Q: The target is the crossover junction endodeoxyribonuclease RusA: MQQFSITIPSKLVISSNRQAHVWLRKKLKDHCAEIIPKLAKTIEPVGKATIHVGVTKRTNNRYDPVNLTDTAKPIVDQLVKAGVLDEDDHRHVFGPWLYHKGIDRQLVDAMRFTVVLTDYTPDTPF
The starting design is a 65-residue minibinder: SDEEWFEKLAEQIEAKLKTVIAAAKKGKEKRVRIRLSLDGVSFEYEADPDKLEKYLERILKRLRQ

Here is the predicted structure of the unmutated complex.
Amino acid sequence: MQQFSITIPSKLVISSNRQAHVWLRKKLKDHCAEIIPKLAKTIEPVGKATIHVGVTKRTNNRYDPVNLTDTAKPIVDQLVKAGVLDEDDHRHVFGPWLYHKGIDRQLVDAMRFTVVLTDYTPDTPF
Amino acid sequence: SDEEWFEKLAEQIEAKLKTVIAAAKKGKEKRVRIRLSLDGVSFEYEADPDKLEKYLERILKRLRQ
Repeated sequence: MQQFSITIPSKLVISSNRQAHVWLRKKLKDHCAEIIPKLAKTIEPVGKATIHVGVTKRTNNRYDPVNLTDTAKPIVDQLVKAGVLDEDDHRHVFGPWLYHKGIDRQLVDAMRFTVVLTDYTPDTPF
Repeated sequence: SDEEWFEKLAEQIEAKLKTVIAAAKKGKEKRVRIRLSLDGVSFEYEADPDKLEKYLERILKRLRQ
């Protein structure tokens, strides 16, 4: 099991319960592209994986973590580009599976996304 | 720069190895938790001290090469 977290400014977070313009998707993609290639040096390449993405928020307001899937997708795309994963299709990625991880009151206009890479086992999802 | 980022992360890892991991091994702790944070990236890991030591040493090796 390998894991890491990245902080994404709340203004760049895409939720499926809101309309996201093309420029927002590009800004999120650019943010991930700035960070993930560097951190990939700390990650052992696995080729394929089960991927869970834990969401940490500042406040305890109700939300549906699965609505943040479009925020997680650029993260997975960068793991492919960095060579951690061979591809991001169904044969290489089981997930990403979004869940509520917790609250951190020290977050400032940002959310934290914790990416957990485990063995690719699509018939045993945990 | 990327090189500066790698150097700062490596320094934090070395500090954790010398302080938190060394103390946990001396105290014979069953588990130790480490959190590293740099420029919007963080790593959190909880394991027995020997396993976590080996993991952090592998990261150091990658950061230097």
Where do they meet?

A: Structures and binding effects here are computed, not measured. The binder's first helix sets D2, W5 and F6 against a target helix, around K38, L39 and K41. Its second strand pairs with the target strand at Q3 and S5, and its second helix reaches target T42 and E44.

Q: The start is the running best. What happens in a trial of F6K+F43M?

A: The pair is predicted to impair binding. Binder F6 rests against target K38 and K41, and F43, in the second strand, against target F4 and T42. The variant cannot be placed reliably, though a lysine beside two target lysines may be repelled.

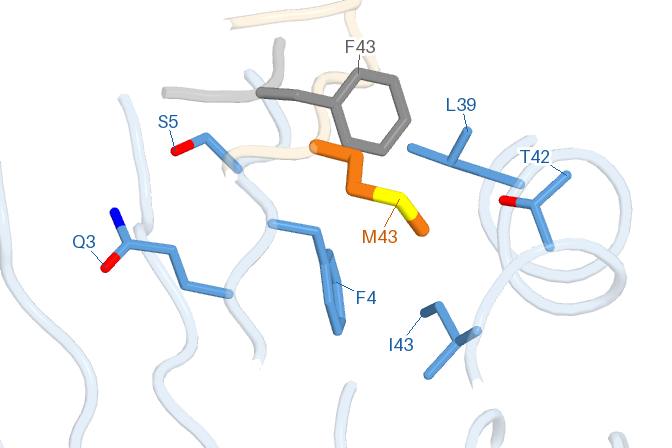
F43M near target F4, L39 and T42, with the old side chain gray, the new one orange and target residues blue. Each close-up shows one of several predicted models, with close polar atoms joined by dashes; a bond that most other predictions lack is treated as absent in the text.

Q: What about G40S+Y55I+R62P?

A: Affinity is expected to fall. The binder's loop residue G40 makes a backbone hydrogen bond with target T7, Y55 grazes target T42, and R62 forms a salt bridge with target E44. The new contacts are uncertain, but proline removes that charge and could distort the second helix.

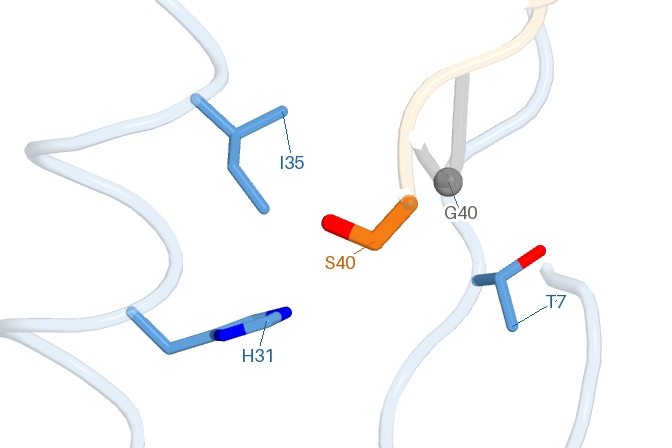
G40S beside target T7, H31 and I35.

Q: And L9P+E44R+R62Y?

A: These are predicted to impair binding, with no dependable arrangement of the complex. Beforehand, binder L9 brushes target T42 and binder E44 bonds through its backbone to target Q3. Proline may disrupt the first helix, and tyrosine cannot keep the salt bridge to target E44.

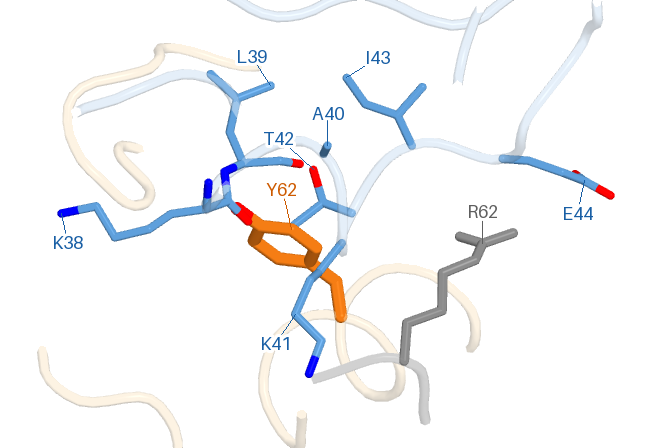
R62Y, laid onto the earlier design's pose, near target K41, I43 and E44.

Q: How does R62K+Q65D fare?

A: It is expected to reduce affinity. Lysine keeps the charge that faces target E44, while the binder's terminal Q65 only skims target K41. With the variant's position unresolved, the contacts do not explain the loss.

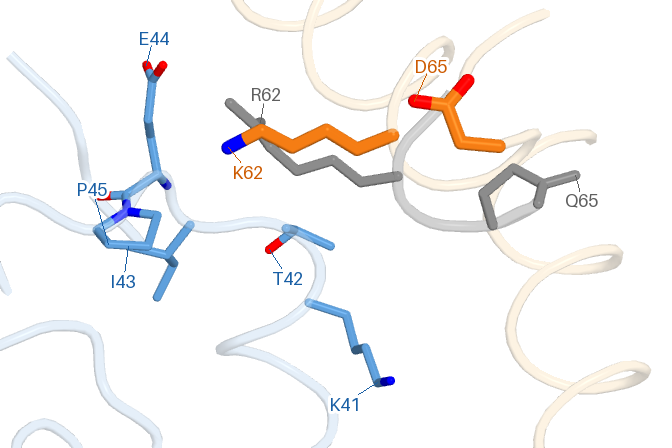
R62K and Q65D beside target residues K41 to P45.

Q: What does W5E+V41F+R62K do?

A: The prediction is impaired binding, without a trustworthy placement. Binder W5 covers target K38 and L39, and binder V41 also meets L39. Glutamate gives up a broad nonpolar surface and phenylalanine may crowd the site, but neither can be separated from R62K.

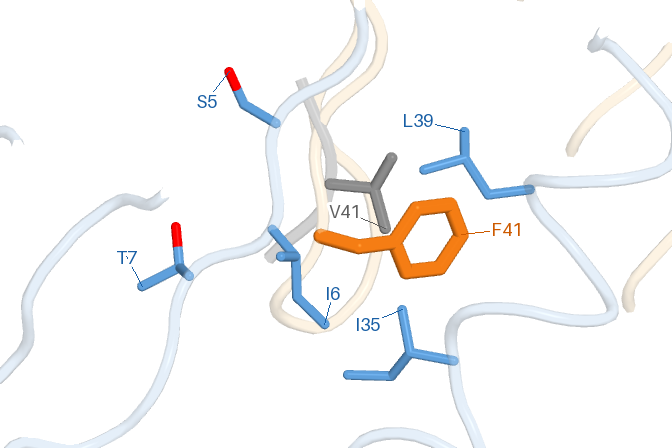
V41F near target S5, I35 and L39.

Q: And W5Q+G40T+F43Y?

A: Reduced affinity is expected, and the new interface is unclear. Glutamine removes the ring lying on target K38 and L39, threonine may restrict the loop beside target T7, and tyrosine adds a hydroxyl near target F4 that could be costly to bury.

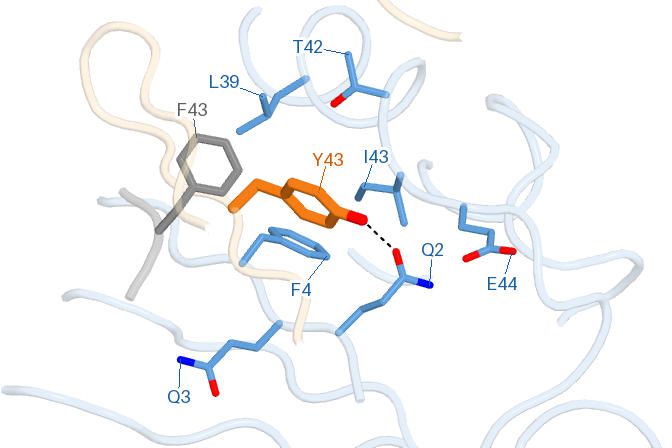
F43Y among target F4, L39 and T42.

Q: What comes of D2A+L63F?

A: This is predicted to impair binding. Binder D2 lies against target K38, while L63, on the second helix, lightly touches target K41 and T42. No firm placement emerges, though losing an acid beside a lysine is a plausible cost.

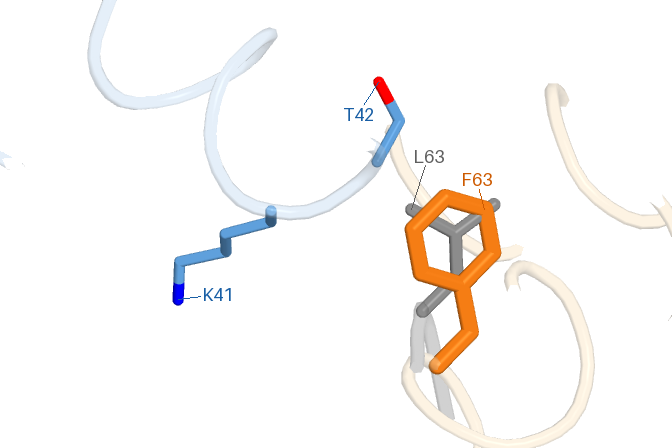
L63F next to target K41 and T42.

Q: What about the single substitution L9V?

A: It is predicted to improve binding greatly, and becomes the running best. Both side chains only graze target T42, but elsewhere binder D2 gains a salt bridge with target K38, W5 reaches target T42, and S42 adds a hydrogen bond to target S5. Binder R35 no longer sits near the like-charged target R112, while backbone bonds to target T7 and Q3 are lost. The smaller residue may let the binder settle differently.

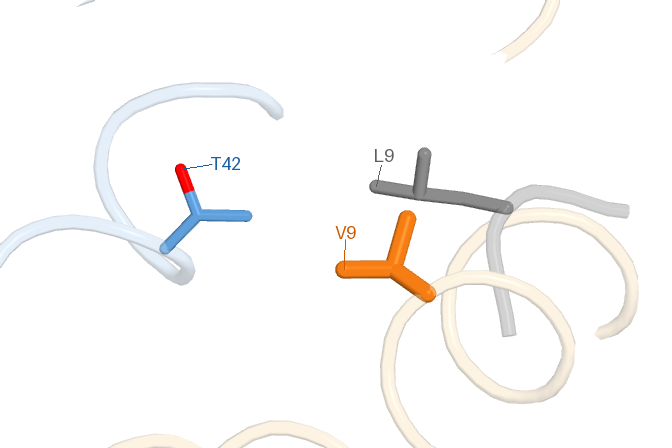
L9V beside target T42.

Q: With V9 carried forward, what does D2Y+L63E do?

A: A large reduction in affinity is expected, and the complex becomes uncertain. Tyrosine cannot keep the salt bridge from binder D2 to target K38. Binder L63 now leans on target K41, and glutamate may suit that lysine's nonpolar stem poorly, despite its opposite charge.

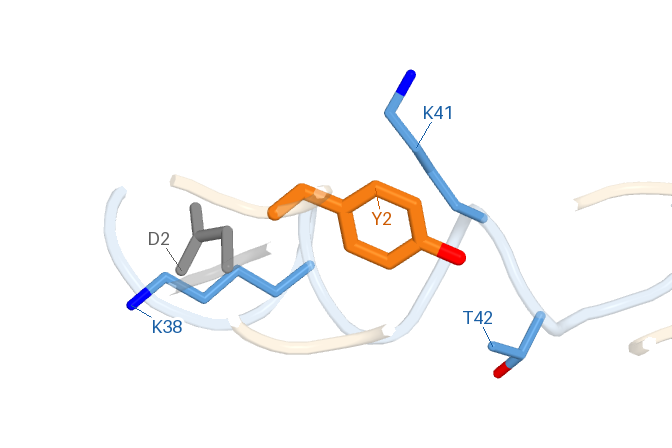
D2Y near target K38, K41 and T42.

Q: And V41L?

A: Predicted binding is about the same, so V41 stays. Leucine meets target L39 just as valine does, suggesting room for a slightly larger side chain but no reward for it.

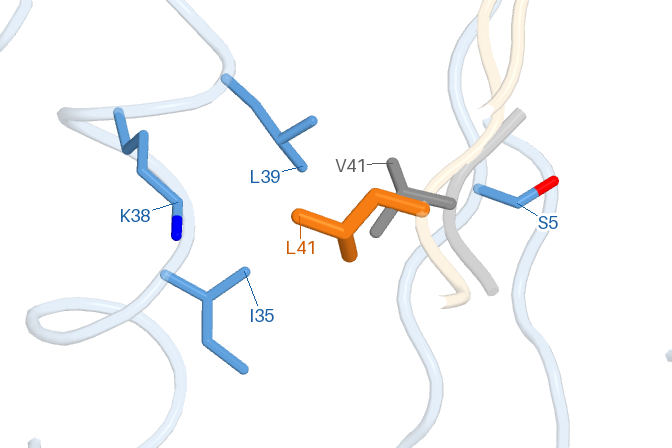
V41L near target I35, K38 and L39.

Q: What does R62K do alone?

A: It is predicted to impair binding severely. In the running best, R62 hydrogen-bonds to the backbone of target K41 and I43 and pairs with target E44, whereas lysine merely brushes K41. Positive charge seems insufficient here: arginine's longer, branched side chain can donate hydrogen bonds to several spread-out partners.

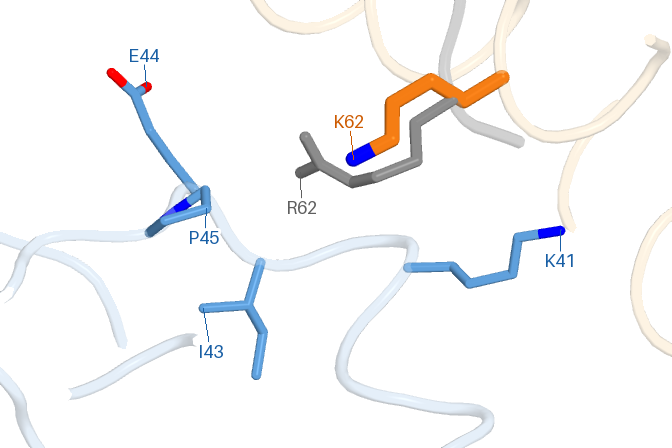
R62K beside target K41, I43 and E44.

Q: How about F6S+Y45F+Y55R?

A: Affinity is expected to drop sharply, and the variant has no reliable position. Serine removes the ring against target K38 and K41, and phenylalanine lacks the hydroxyl with which binder Y45 bonds to the backbone of target T42. Binder Y55, now lying on target Q2 and E44, changes too, so the cause cannot be isolated.

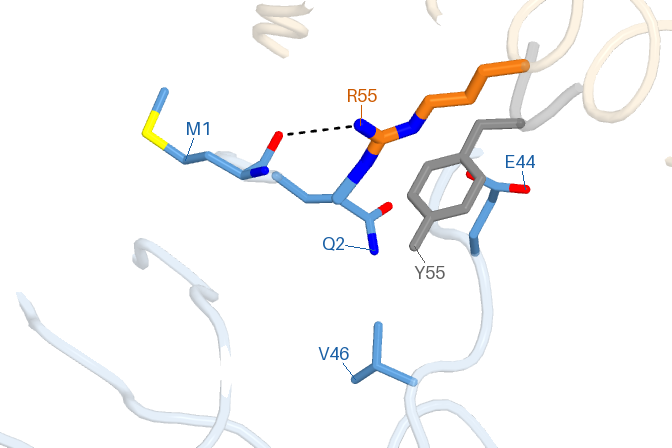
Y55R near target Q2, E44 and V46.

Q: And Y55Q?

A: Little change in binding is predicted, and the running best stands. Glutamine still lies against target Q2 and E44 and adds a hydrogen bond to Q2. That may offset losses elsewhere: binder E44 leaves target M1, R58 leaves target E44, and R62 loses its salt bridge.

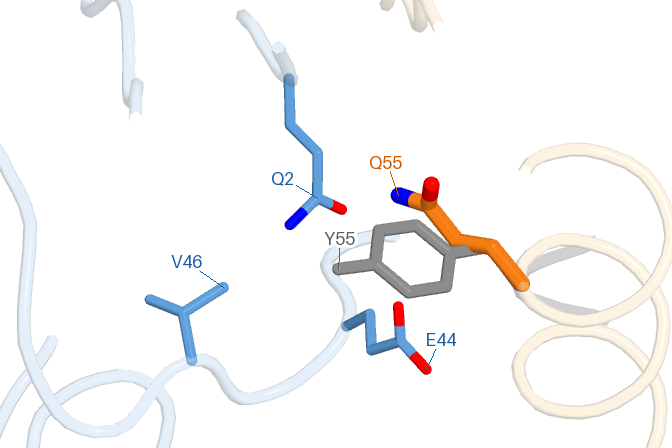
Y55Q beside target Q2, E44 and V46.

Q: What happens with S42I+F43M+E44Q, all in the second strand?

A: Together they are expected to enhance affinity, giving a new running best. Backbone pairing with target S5 and Q3 persists. Methionine keeps the contact with target T42 but not the one F43 has with L39, and glutamine stays on target Q3 while leaving M1. These contacts do not explain the gain, and no single substitution can take the credit.

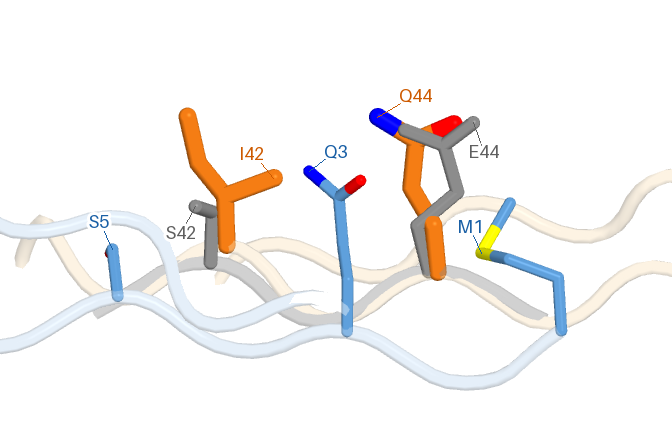
E44Q and S42I opposite target M1, Q3 and S5.

Q: From there, what does Q44N+Y45W+K51H do?

A: It is predicted to impair binding greatly. Yet asparagine keeps the contacts with target Q3, and tryptophan keeps those with target Q2 and T42 while leaning further onto T42. Binder position 51 loses a faint touch on target D119, and binder I59 leaves target I43. The bulkier ring may shift the second helix, but the contacts scarcely account for so large an effect.

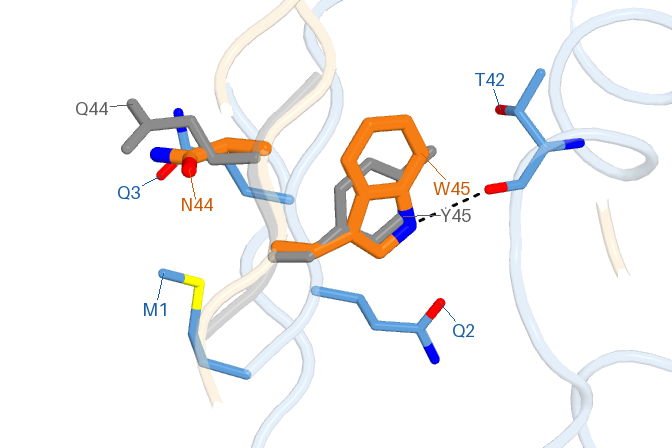
Y45W and Q44N near target Q2, Q3 and T42.

Q: And V41T+Q44E+Y55R?

A: Expected affinity is essentially unchanged, so none is kept. Threonine still meets target L39, and glutamate adds a hydrogen bond to target Q3. Binder R55 forms a salt bridge with target E44 as R62 loses its own and R58 loses contact, which looks like an exchange of partners.

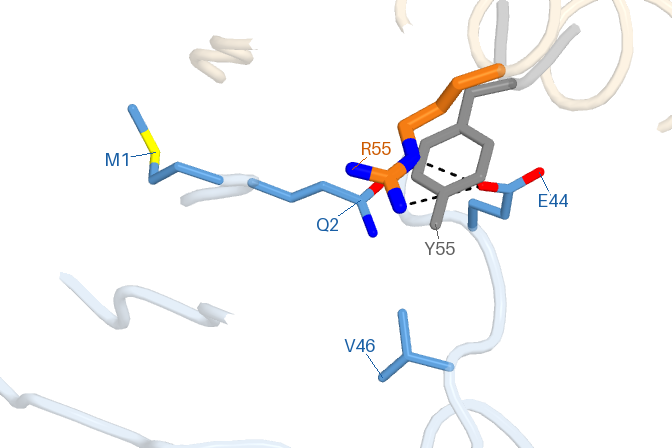
Y55R beside target M1, Q2 and E44.

Q: What about I42S+Y55M?

A: Binding is predicted to improve, making this the running best. Serine restores its hydrogen bond to target S5 alongside the backbone pairing, and methionine takes over tyrosine's place against target Q2 and E44. Binder Q44 gains contact with target M1, while I59 leaves target I43. Either substitution, or both, could be responsible.

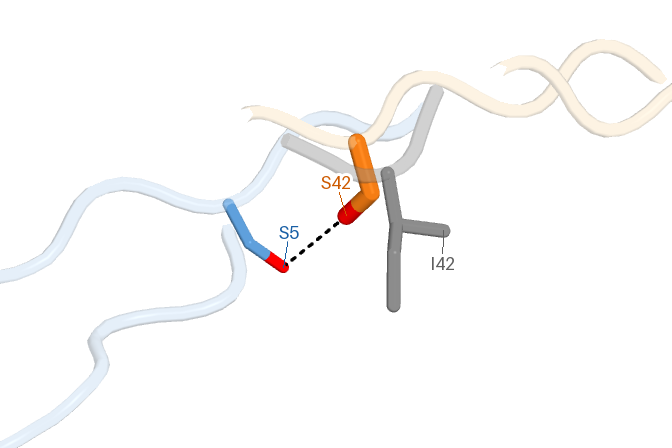
I42S opposite target S5.

Q: And V41Q+M43S?

A: The pair is expected to reduce affinity steeply. Glutamine still touches target L39, but M43, now resting on target L39 and T42, gives way to a serine that only hydrogen-bonds to T42. Binder Y45 gains packing on T42, while S42 loses its extra bond to target S5 and Q44 leaves target M1. Two polar residues probably cover this nonpolar patch poorly.

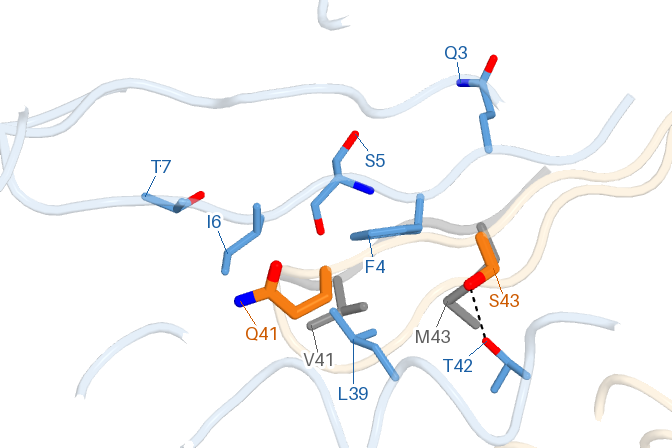
M43S and V41Q near target F4, L39 and T42.

Q: Which design ranks best overall?

A: The one carrying L9V+F43M+E44Q+Y55M, predicted to bind far better than the start: SDEEWFEKVAEQIEAKLKTVIAAAKKGKEKRVRIRLSLDGVSMQYEADPDKLEKMLERILKRLRQ

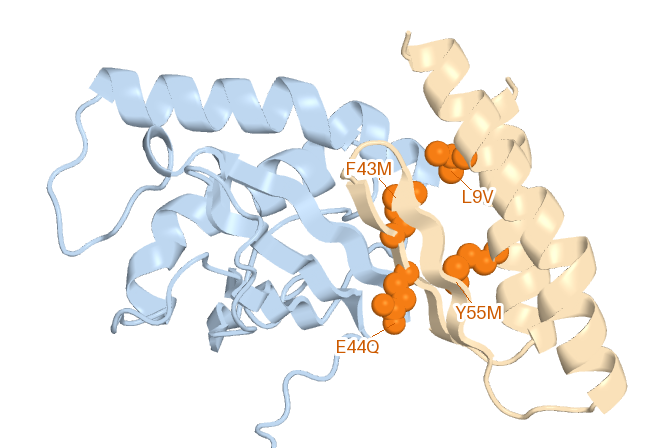
The whole final complex, with the target pale blue, the binder pale orange and side chains that differ from the start as orange spheres.

Q: What does this target want from a binder?

A: The predictions favor a strand that pairs with the target's own, through the backbones of binder S42, Q44 and E46 opposite target S5, Q3 and M1. Beside it, they favor nonpolar cover for target L39 and T42: valine or leucine at binder position 41, methionine at 43 and isoleucine at 59, with Y45 bonding to the backbone of T42.

On the binder's first helix, they favor an acid at 2 for target K38, aromatic rings at 5 and 6, and valine over leucine at 9, although it hardly touches the target. On the second, they favor L63 against target K41 and arginine at 62. That arginine's bonds to the target backbone may matter more than its salt bridge with target E44, which some variants lose without a net predicted cost. Binder R58 also pairs with that glutamate, and position 55 accepts several long side chains.

The clearest thing to avoid is lysine at 62. Judging only from combined substitutions, the predictions also disfavor prolines in the helices, removing the rings at 5 and 6, and making both 41 and 43 polar.